# Designing a minibinder for an HNH nuclease domain

A tryptophan lies between two cysteines in a loop at this target's binding site, with a hydrophobic patch and many basic side chains nearby. The target is an HNH nuclease domain-containing protein from Bacillales, possibly just one domain of it. Every structure and binding effect described here is computed, not measured.

Target sequence: MITVLNTDGRELTPCTLDRAWREVNRSRAVWINEQTIQLLYNPFLFRKYRKVALKRDRYTCLWCGQPATTVDHLIPSSKGGSDLPRNLIASCGECNSRRGNRPAWEYFREKMGFIPRPLKLGFHILIALGCSKIKPRSH

Starting binder, 84 residues: MTEREEKEQMIKRVMRFIRHVLHIVFLDPYIDDEEDSSSYEKNFDFDDDDDDDDDDDDPVYDFLLFPLNKLTDRLERFVLKILL

Predicted structure:
């Protein structure tokens, strides 16, 4: 079992070697030593945000319309994408794997055959929002 | 798959994207990234991906989500009727 450290240094429950490599290969963790990984995200917050995104999207894959079993990042984590729900979309495992870390608009175009100009602008706006922090709502 | 069915699927895909944009624009400010979930962190198992039993929904988010879904459902039906 591999020791797992949260972003604040807190020790979480251990994981399998296979899970540890999945996190590292997705640029969501780094190895501290041969038996310990340091997470680059808070997994409790991510699980909460994942549920929000799935419920928002009615558990329906954005790409193909099949039932969603997970989420995909509009801006991939490997490219600095946030875990906030605004950067998450519901996705089935097949579409998530097939897209990989390609830009969202490129994969959307592959599924549709074309992208209307207003939707391409919409993708740029979503990407900009996914990279920015949400300002606190003022009174 | 017929040409009509392919066109319908394309329209539905576009509508899913539009709905996604609208949810982000109107609902994202009500999704907080607060750190007040520390009590839930005590029971968190990192290696357990099946822990999604959630009976406590966010009532503010759900209050806004329902009318937005109804509006976008009506828009989808209208677009399908016009283009098909």
């Amino acid at each position: 079992m591999i020791t797992v450290l949260n972003t604040d240094g807190r020790e979480l429950t251990p994981c399998t070697l296979d899970r540890a490599w999945r996190e590292v290969n997705r640029s969501r963790a780094v190895w501290i030593n041969e038996q310990t990984i340091q997470l680059l995200y808070n997994p409790f917050l991510f699980r909460k945000y994942r549920k929000v995104a799935l419920k928002r999207d009615r558990y329906t894959c954005l790409w193909c319309g099949q039932p969603a079993t997970t989420v995909d990042h509009l801006i991939p984590s490997s490219k600095g994408g946030s875990d906030l729900p605004r950067n998450l979309i519901a996705s089935c495992g097949e579409c998530n794997s097939r897209r990989g870390n390609r830009p969202a608009w490129e994969y959307f175009r592959e599924k549709m055959g074309f992208i209307p100009r207003p939707l391409k602008l919409g993708f740029h706006i979503l990407i900009a929002l996914g990279c920015s922090k949400i300002k606190p709502r003022s009174h | 798959m017929t040409e009509r069915e392919e066109k319908e699927q394309m329209i539905k895909r576009v509508m899913r994207f539009i709905r996604h944009v609208l949810h982000i624009v109107f609902l994202d400010p009500y999704i907080d990234d607060e750190e007040d979930s520390s009590s839930y962190e005590k029971n968190f198992d990192f290696d357990d991906d099946d822990d999604d039993d959630d009976d406590d929904d966010d009532p503010v988010y759900d209050f806004l989500l329902f009318p937005l879904n109804k509006l976008t459902d009506r828009l989808e039906r209208f677009v399908l009727k016009i283009l098909l």

The binder's helix 1 lies across the target's W63 loop and hydrophobic patch. A long acidic stretch, interrupted by helix 2, leads to helix 3. Each trial alters the incumbent, the best design so far, and is compared with it.

## Helix 2 and the loop beyond it

Problem 1. Binder E41, in helix 2, forms a salt bridge with target R10. What does E41K do?

Solution. The design comes out ahead in the prediction and becomes the incumbent. K41 has no steady target contact, while binder R19 gains a hydrogen bond to the backbone of target R56. The local contacts do not explain the gain, but the salt bridge is evidently dispensable.

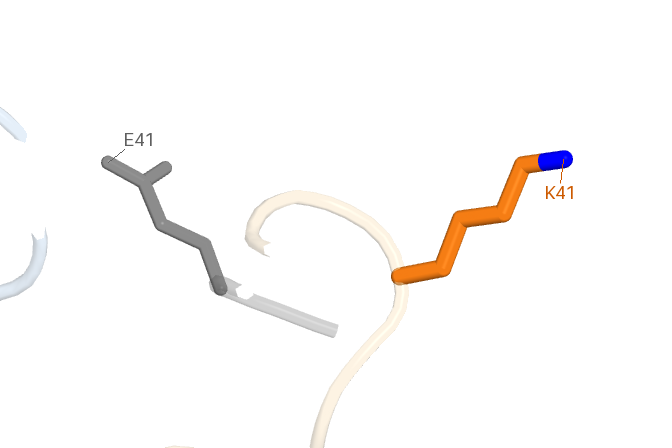
E41K, with the old binder laid onto the new pose and the old side chain gray, the new one orange, and no target residue (blue in these close-ups) near enough to draw. Only one of the repeated predictions is pictured each time, with dashes for its possible hydrogen bonds; the discussion ignores those that don't recur across predictions.

Problem 2. Binder R19, in helix 1, touches target R56 and R58. In the loop, binder F44 rests on target P43, and binder F46 on target V4, C15, R19 and L39. How do R19I, F44Y and F46M fare together?

Solution. The design ranks far worse, and the model cannot place it confidently. Losing the arginine's hydrogen bond or the flat ring at 46 could be responsible, but the changes cannot be separated.

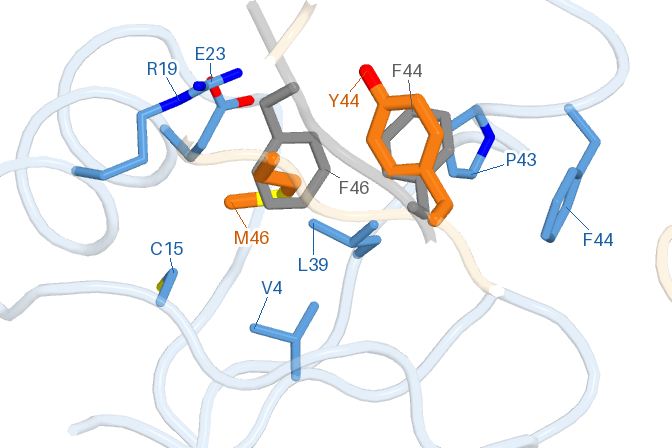
F46M and F44Y beside target V4, C15, R19, L39 and P43.

## Helix 1 and its neighbors

Problem 3. Binder R16 hydrogen-bonds to the backbone of target L62, binder Y30 lies against target R137, and binder D62 pairs with target K55. What follows from R16H, Y30N and D62L?

Solution. Predicted affinity falls steeply, with no reliable pose. Histidine lacks arginine's reach, asparagine lacks a ring and leucine cannot form a salt bridge, so each is a plausible cause.

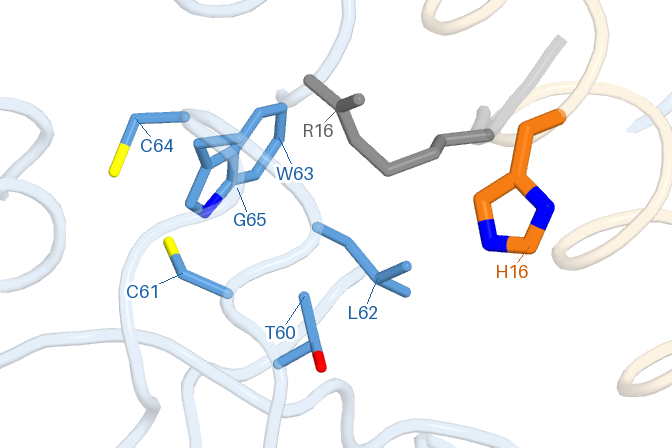
R16H beside the target loop from T60 to G65.

Problem 4. Just past helix 1, binder I31 touches target V52 and P85. What is the effect of I31F?

Solution. It comes out behind in the prediction. F31 keeps both contacts and adds target Y49, but the pose shifts and binder V14 and I18 leave target L119. The bulkier ring may gain its contact at the expense of helix 1's fit.

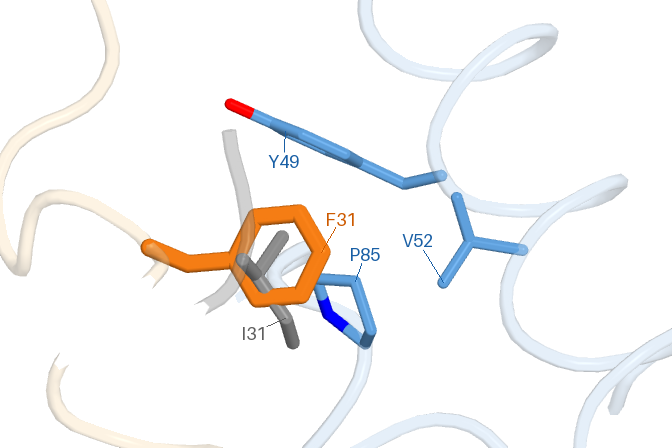
I31F with target Y49, V52 and P85.

Problem 5. Binder F17, in helix 1, nestles among target L119, G122, F123 and L126. Binder D33, in the loop, touches target Y49 and K135. How does F17G with D33E compare?

Solution. The pair is less likely to bind, by the model. E33 finds a salt bridge with target R86, but G17 only grazes target L62 and L119. Glycine is the likelier culprit, since it vacates a hydrophobic patch and tends to destabilize helices.

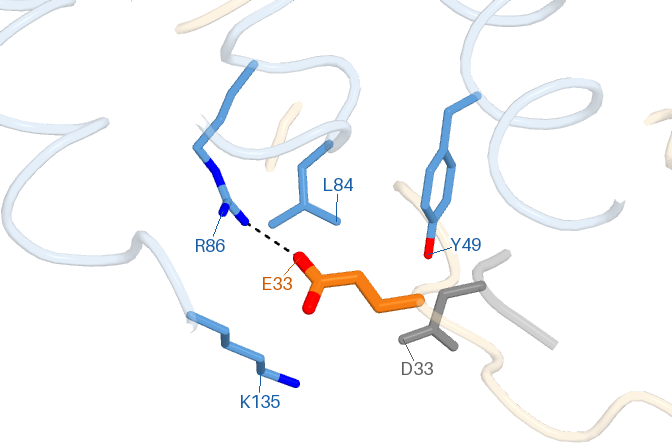
D33E among target Y49, L84, R86 and K135.

Problem 6. Binder V14, in helix 1, contacts target M112 and L119. What does V14M do?

Solution. It ranks worse. M14 keeps only target L119, while binder F17 leaves target G122 and picks up target L62 and W63. The longer side chain seems to disturb how its neighbors sit.

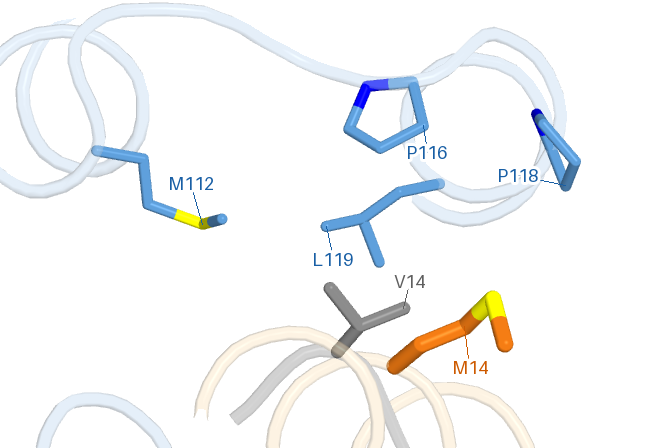
V14M near target M112, P116, P118 and L119.

## The middle of the binder and helix 3

Problem 7. Binder F46 sits against target V4, C15, R19 and L39, and binder Y61, in helix 3, against target V52. What happens with F46Y and Y61E?

Solution. The design falls far behind in the prediction and has no trustworthy pose. A hydroxyl may fit poorly in the largely nonpolar site at 46, and glutamate is a poor partner for valine. Either could account for the result.

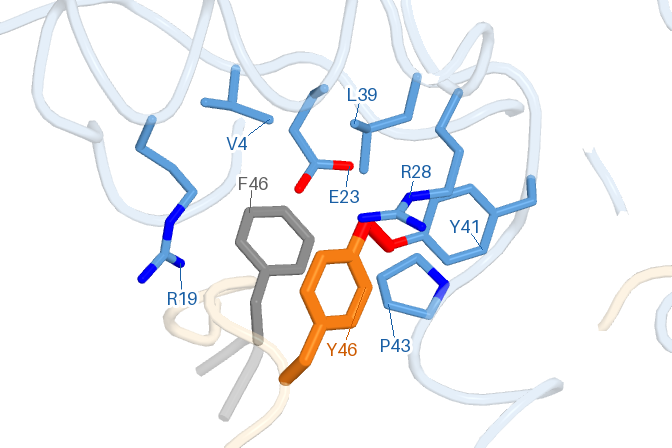
F46Y with target V4, R19, E23, L39 and P43.

Problem 8. Binder Y40, in helix 2, leans on target R10. How does Y40W fare?

Solution. It ranks about level, so the incumbent stays. W40 leans on the same arginine, suggesting that either ring serves. Elsewhere, hydrogen bonds to target T13 appear while contacts with target K48 disappear.

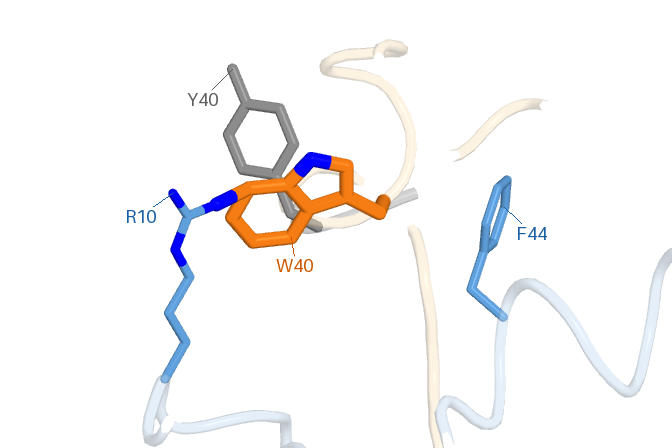
Y40W beside target R10 and F44.

Problem 9. Binder E35, in the loop, pairs with target R10, hydrogen-bonds to target N42 and touches target F44 and L45. Binder V60, in helix 3, brushes target R137. What do E35W and V60Q do?

Solution. Predicted affinity falls. W35 lies against target N42, F44 and L45 without the polar bonds, and Q60 has no lasting contact. Extra nonpolar surface probably fails to replace what the carboxylate supplies, though V60Q may contribute.

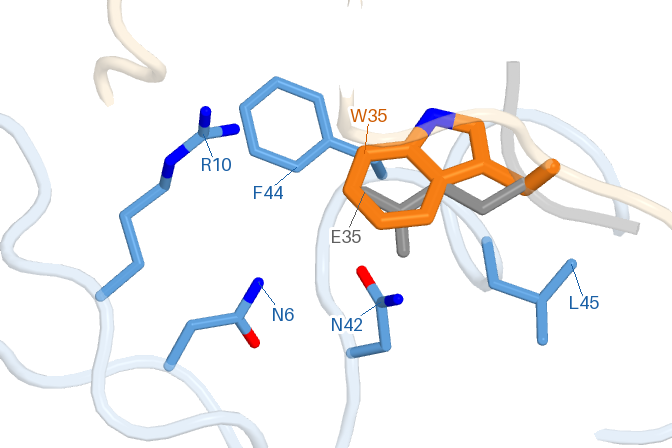
E35W among target R10, N42, F44 and L45.

Problem 10. Binder R19 hydrogen-bonds to the backbone of target R56, despite lying near the like charge of target R58. Binder D45, in the loop, grazes target R47. What comes of R19Y with D45N?

Solution. The pair ranks worse, and the pose shifts. N45 hydrogen-bonds to target T13, but Y19 has no steady contact and binder R16 loses its bond to target L62. The arginine's grip may outweigh the repulsion, although neither change is tested alone.

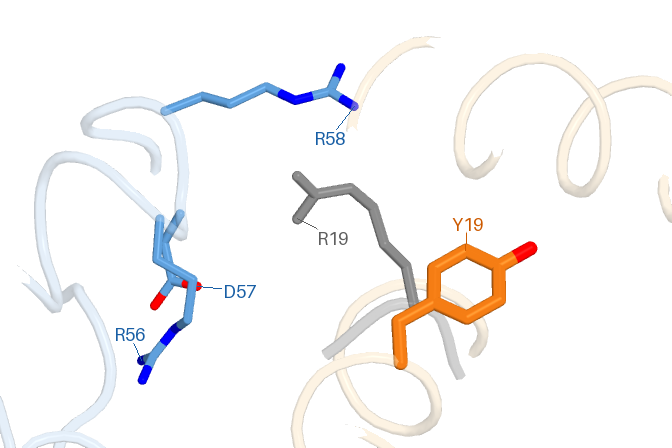
R19Y near target R56, D57 and R58.

Problem 11. Binder F44 touches target P43, and binder N69, in helix 3, hydrogen-bonds to target R58. How do F44W and N69H compare?

Solution. Predicted affinity is essentially unchanged, and the incumbent stays. W44 spreads over target V4, L12, C15, L39 and their neighbors, while H69 bonds to target R56 and R58. Binder R19 loses its hold on those arginines, and W44 covers much of the surface binder F46 uses, so the new contacts may largely substitute for old ones.

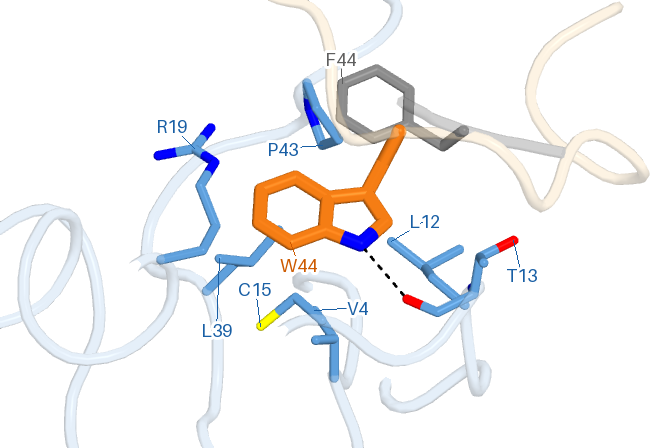
F44W with target V4, L12, T13, C15, L39 and P43.

## The acidic stretch and its flanks

Problem 12. Binder D33 touches target Y49 and K135, binder S39 in helix 2 touches target F44, and binder N43 in the loop hydrogen-bonds to target T13. What do D33E, S39P and N43D do?

Solution. The design comes out behind in the prediction. E33 makes a backbone hydrogen bond to target Y49, but P39 loses contact and D43 only skims target T13 and F44. Proline may distort helix 2, and aspartate lacks asparagine's side-chain hydrogen-bond donor.

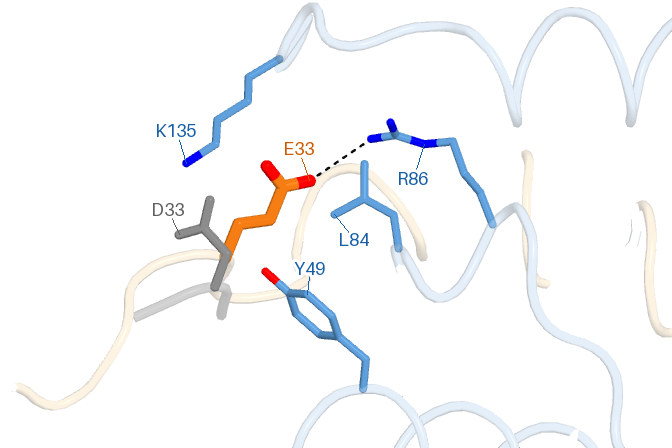
D33E beside target Y49, L84, R86 and K135.

Problem 13. Binder Y30, at the end of helix 1, rests on target R137 and makes a backbone hydrogen bond to it. Binder D54, in the loop, brushes target K51. How do Y30E and D54N fare?

Solution. They make the design less likely to bind, by the model. N54 still brushes the lysine, while E30 touches target R137 with neither the hydrogen bond nor a salt bridge. A ring may suit this arginine better than an opposite charge does, though D54N could share the blame.

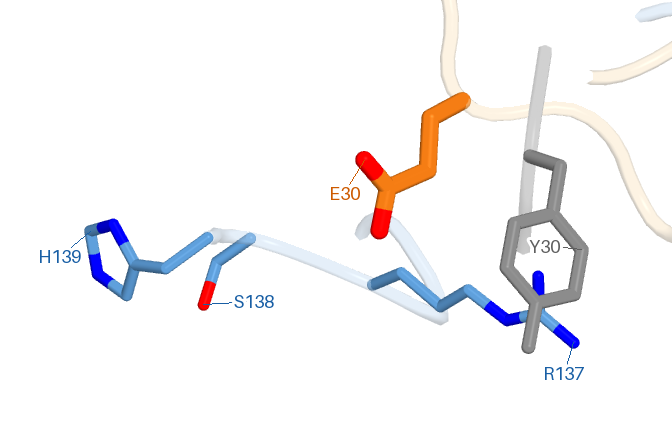
Y30E near target R137, S138 and H139.

Problem 14. Binder P29, late in helix 1, lightly touches target P136 and R137, and binder D45 grazes target R47. What follows from P29R and D45E?

Solution. Predicted affinity falls. R29 finds no steady partner, and E45 stays marginal, near target T13 and R47. Such light contacts explain little, although proline's rigidity may help shape the end of the helix.

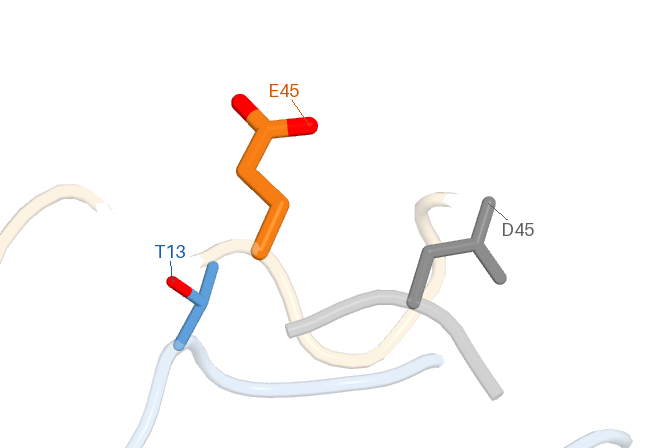
D45E near target T13, with the old binder laid onto the new pose.

Problem 15. Binder H23, in helix 1, touches target R56. Binder E34, in the loop, makes a backbone hydrogen bond to target K48. What do H23A and E34K do?

Solution. The design ranks better, and both changes pass into the new incumbent. A23 and K34 keep the old contacts, binder F17 gains target F108, and binder F44 forms a backbone hydrogen bond with target T13. Alanine favors helices and may let helix 1 settle, while a backbone bond needs no acidic side chain. Neither change can claim the gain alone.

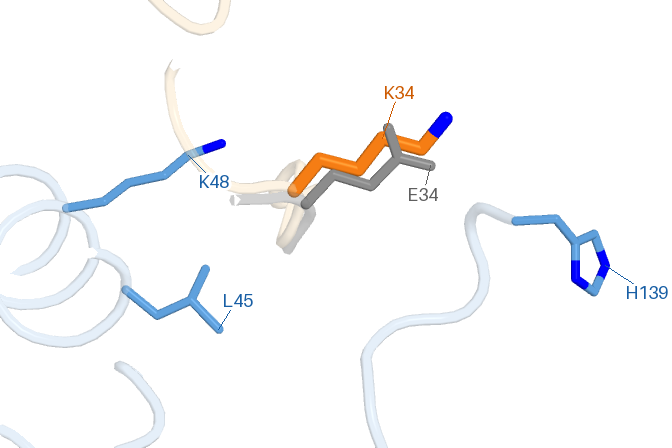
E34K with target L45, K48 and H139.

Problem 16. In the loops, binder I31 touches target V52 and P85, binder D36 skims target K48, and binder D52 makes a backbone hydrogen bond to target K51. How do I31V, D36P and D52S compare?

Solution. Predicted affinity rises, and the incumbent takes all three. V31 fits against target Y49, P85 and P136, P36 rests on target K48, and S52 only grazes target K51. A smaller side chain at 31 is consistent with phenylalanine's setback, and proline may stiffen the loop, but the credit cannot be divided.

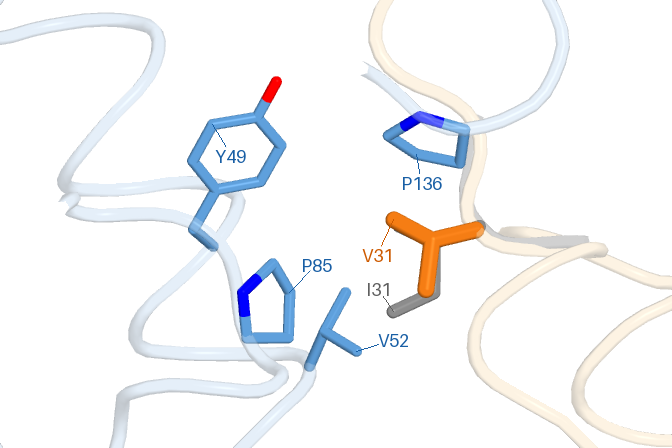
I31V among target Y49, V52, P85 and P136.

Problem 17. Binder M10, in helix 1, contacts target M112 and F114. Binder D33 now lightly touches target Y49, K135 and nearby residues, and binder D45 grazes target T13 and R47. What comes of M10K, D33E and D45N?

Solution. The prediction is about even, and the incumbent stays. K10 keeps target M112, probably through its long nonpolar stem. E33 and N45 make backbone hydrogen bonds to target Y49 and R47, respectively. Their tolerance here hints that the accompanying changes drive the setbacks in trials 5, 10 and 12.

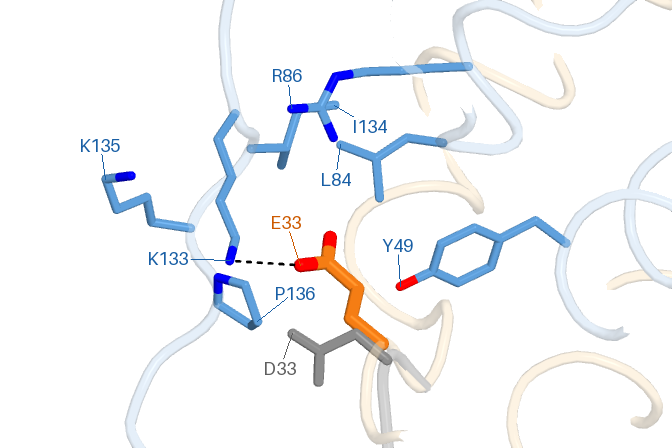
D33E with target Y49, L84, R86 and K135.

## The hydrophobic face of helix 1

Problem 18. Binder F17 lies among target F108, L119, G122, F123 and L126, and binder I24 against target R56 and R86. Binder D56, in the loop, pairs with target K51. What do F17T, I24D and D56Q do?

Solution. The design is far less likely to bind, by the model, and the pose shifts. T17 hydrogen-bonds to target D57 instead, D24 loses contact, and Q56 merely brushes target K55. Stripping nonpolar side chains from helix 1 probably unseats it, and the lost salt bridge may add to the damage.

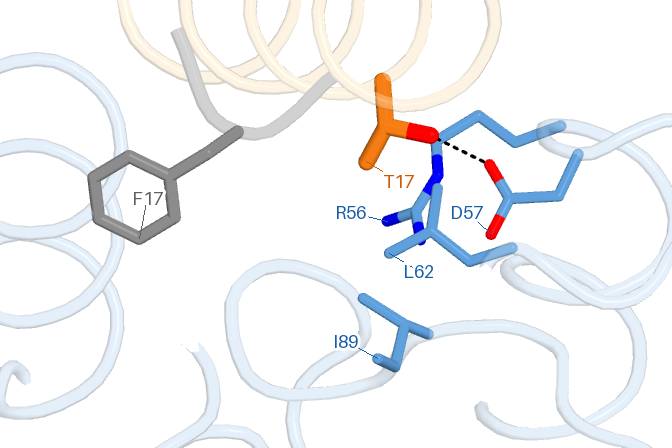
F17T with target R56, D57, L62 and I89, and the old binder laid onto the new pose.

## What this target wants

The best design comes from trial 16 and carries H23A, I31V, E34K, D36P, E41K and D52S. It ranks far better than the start, with a confidently predicted interface.

Final binder: MTEREEKEQMIKRVMRFIRHVLAIVFLDPYVDDKEPSSSYKKNFDFDDDDDSDDDDDDPVYDFLLFPLNKLTDRLERFVLKILL

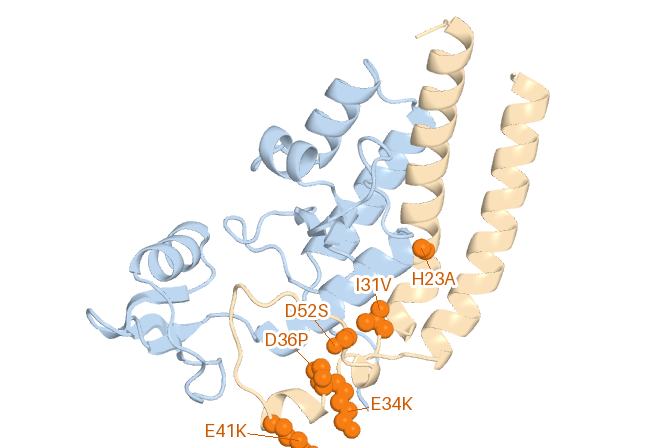
The whole final complex, with the target pale blue, the binder pale orange and side chains that differ from the start as orange spheres.

The predictions favor a nonpolar face on helix 1: binder F17 in the target patch from F108 to L126, compact V14 against target L119, and I24 against target R56 and R86. Binder R13, R16 and R19 provide long donors that reach the target backbone, and alanine suffices at 23.

Beyond that helix, they favor a small branched side chain at binder position 31, proline at 36 and phenylalanine at 46 against target V4, C15 and L39. Binder D28, D32, D56, D62 and D73 pair with target R86, K48, K51, K55 and R58, respectively, yet acids at binder positions 34, 36, 41 and 52 are dispensable. Much of this evidence comes from grouped changes.

The predictions argue against extra bulk at binder positions 14 and 31 and, less directly, against small or polar replacements for F17 and I24, or giving up R16, R19, Y30, E35 or F46.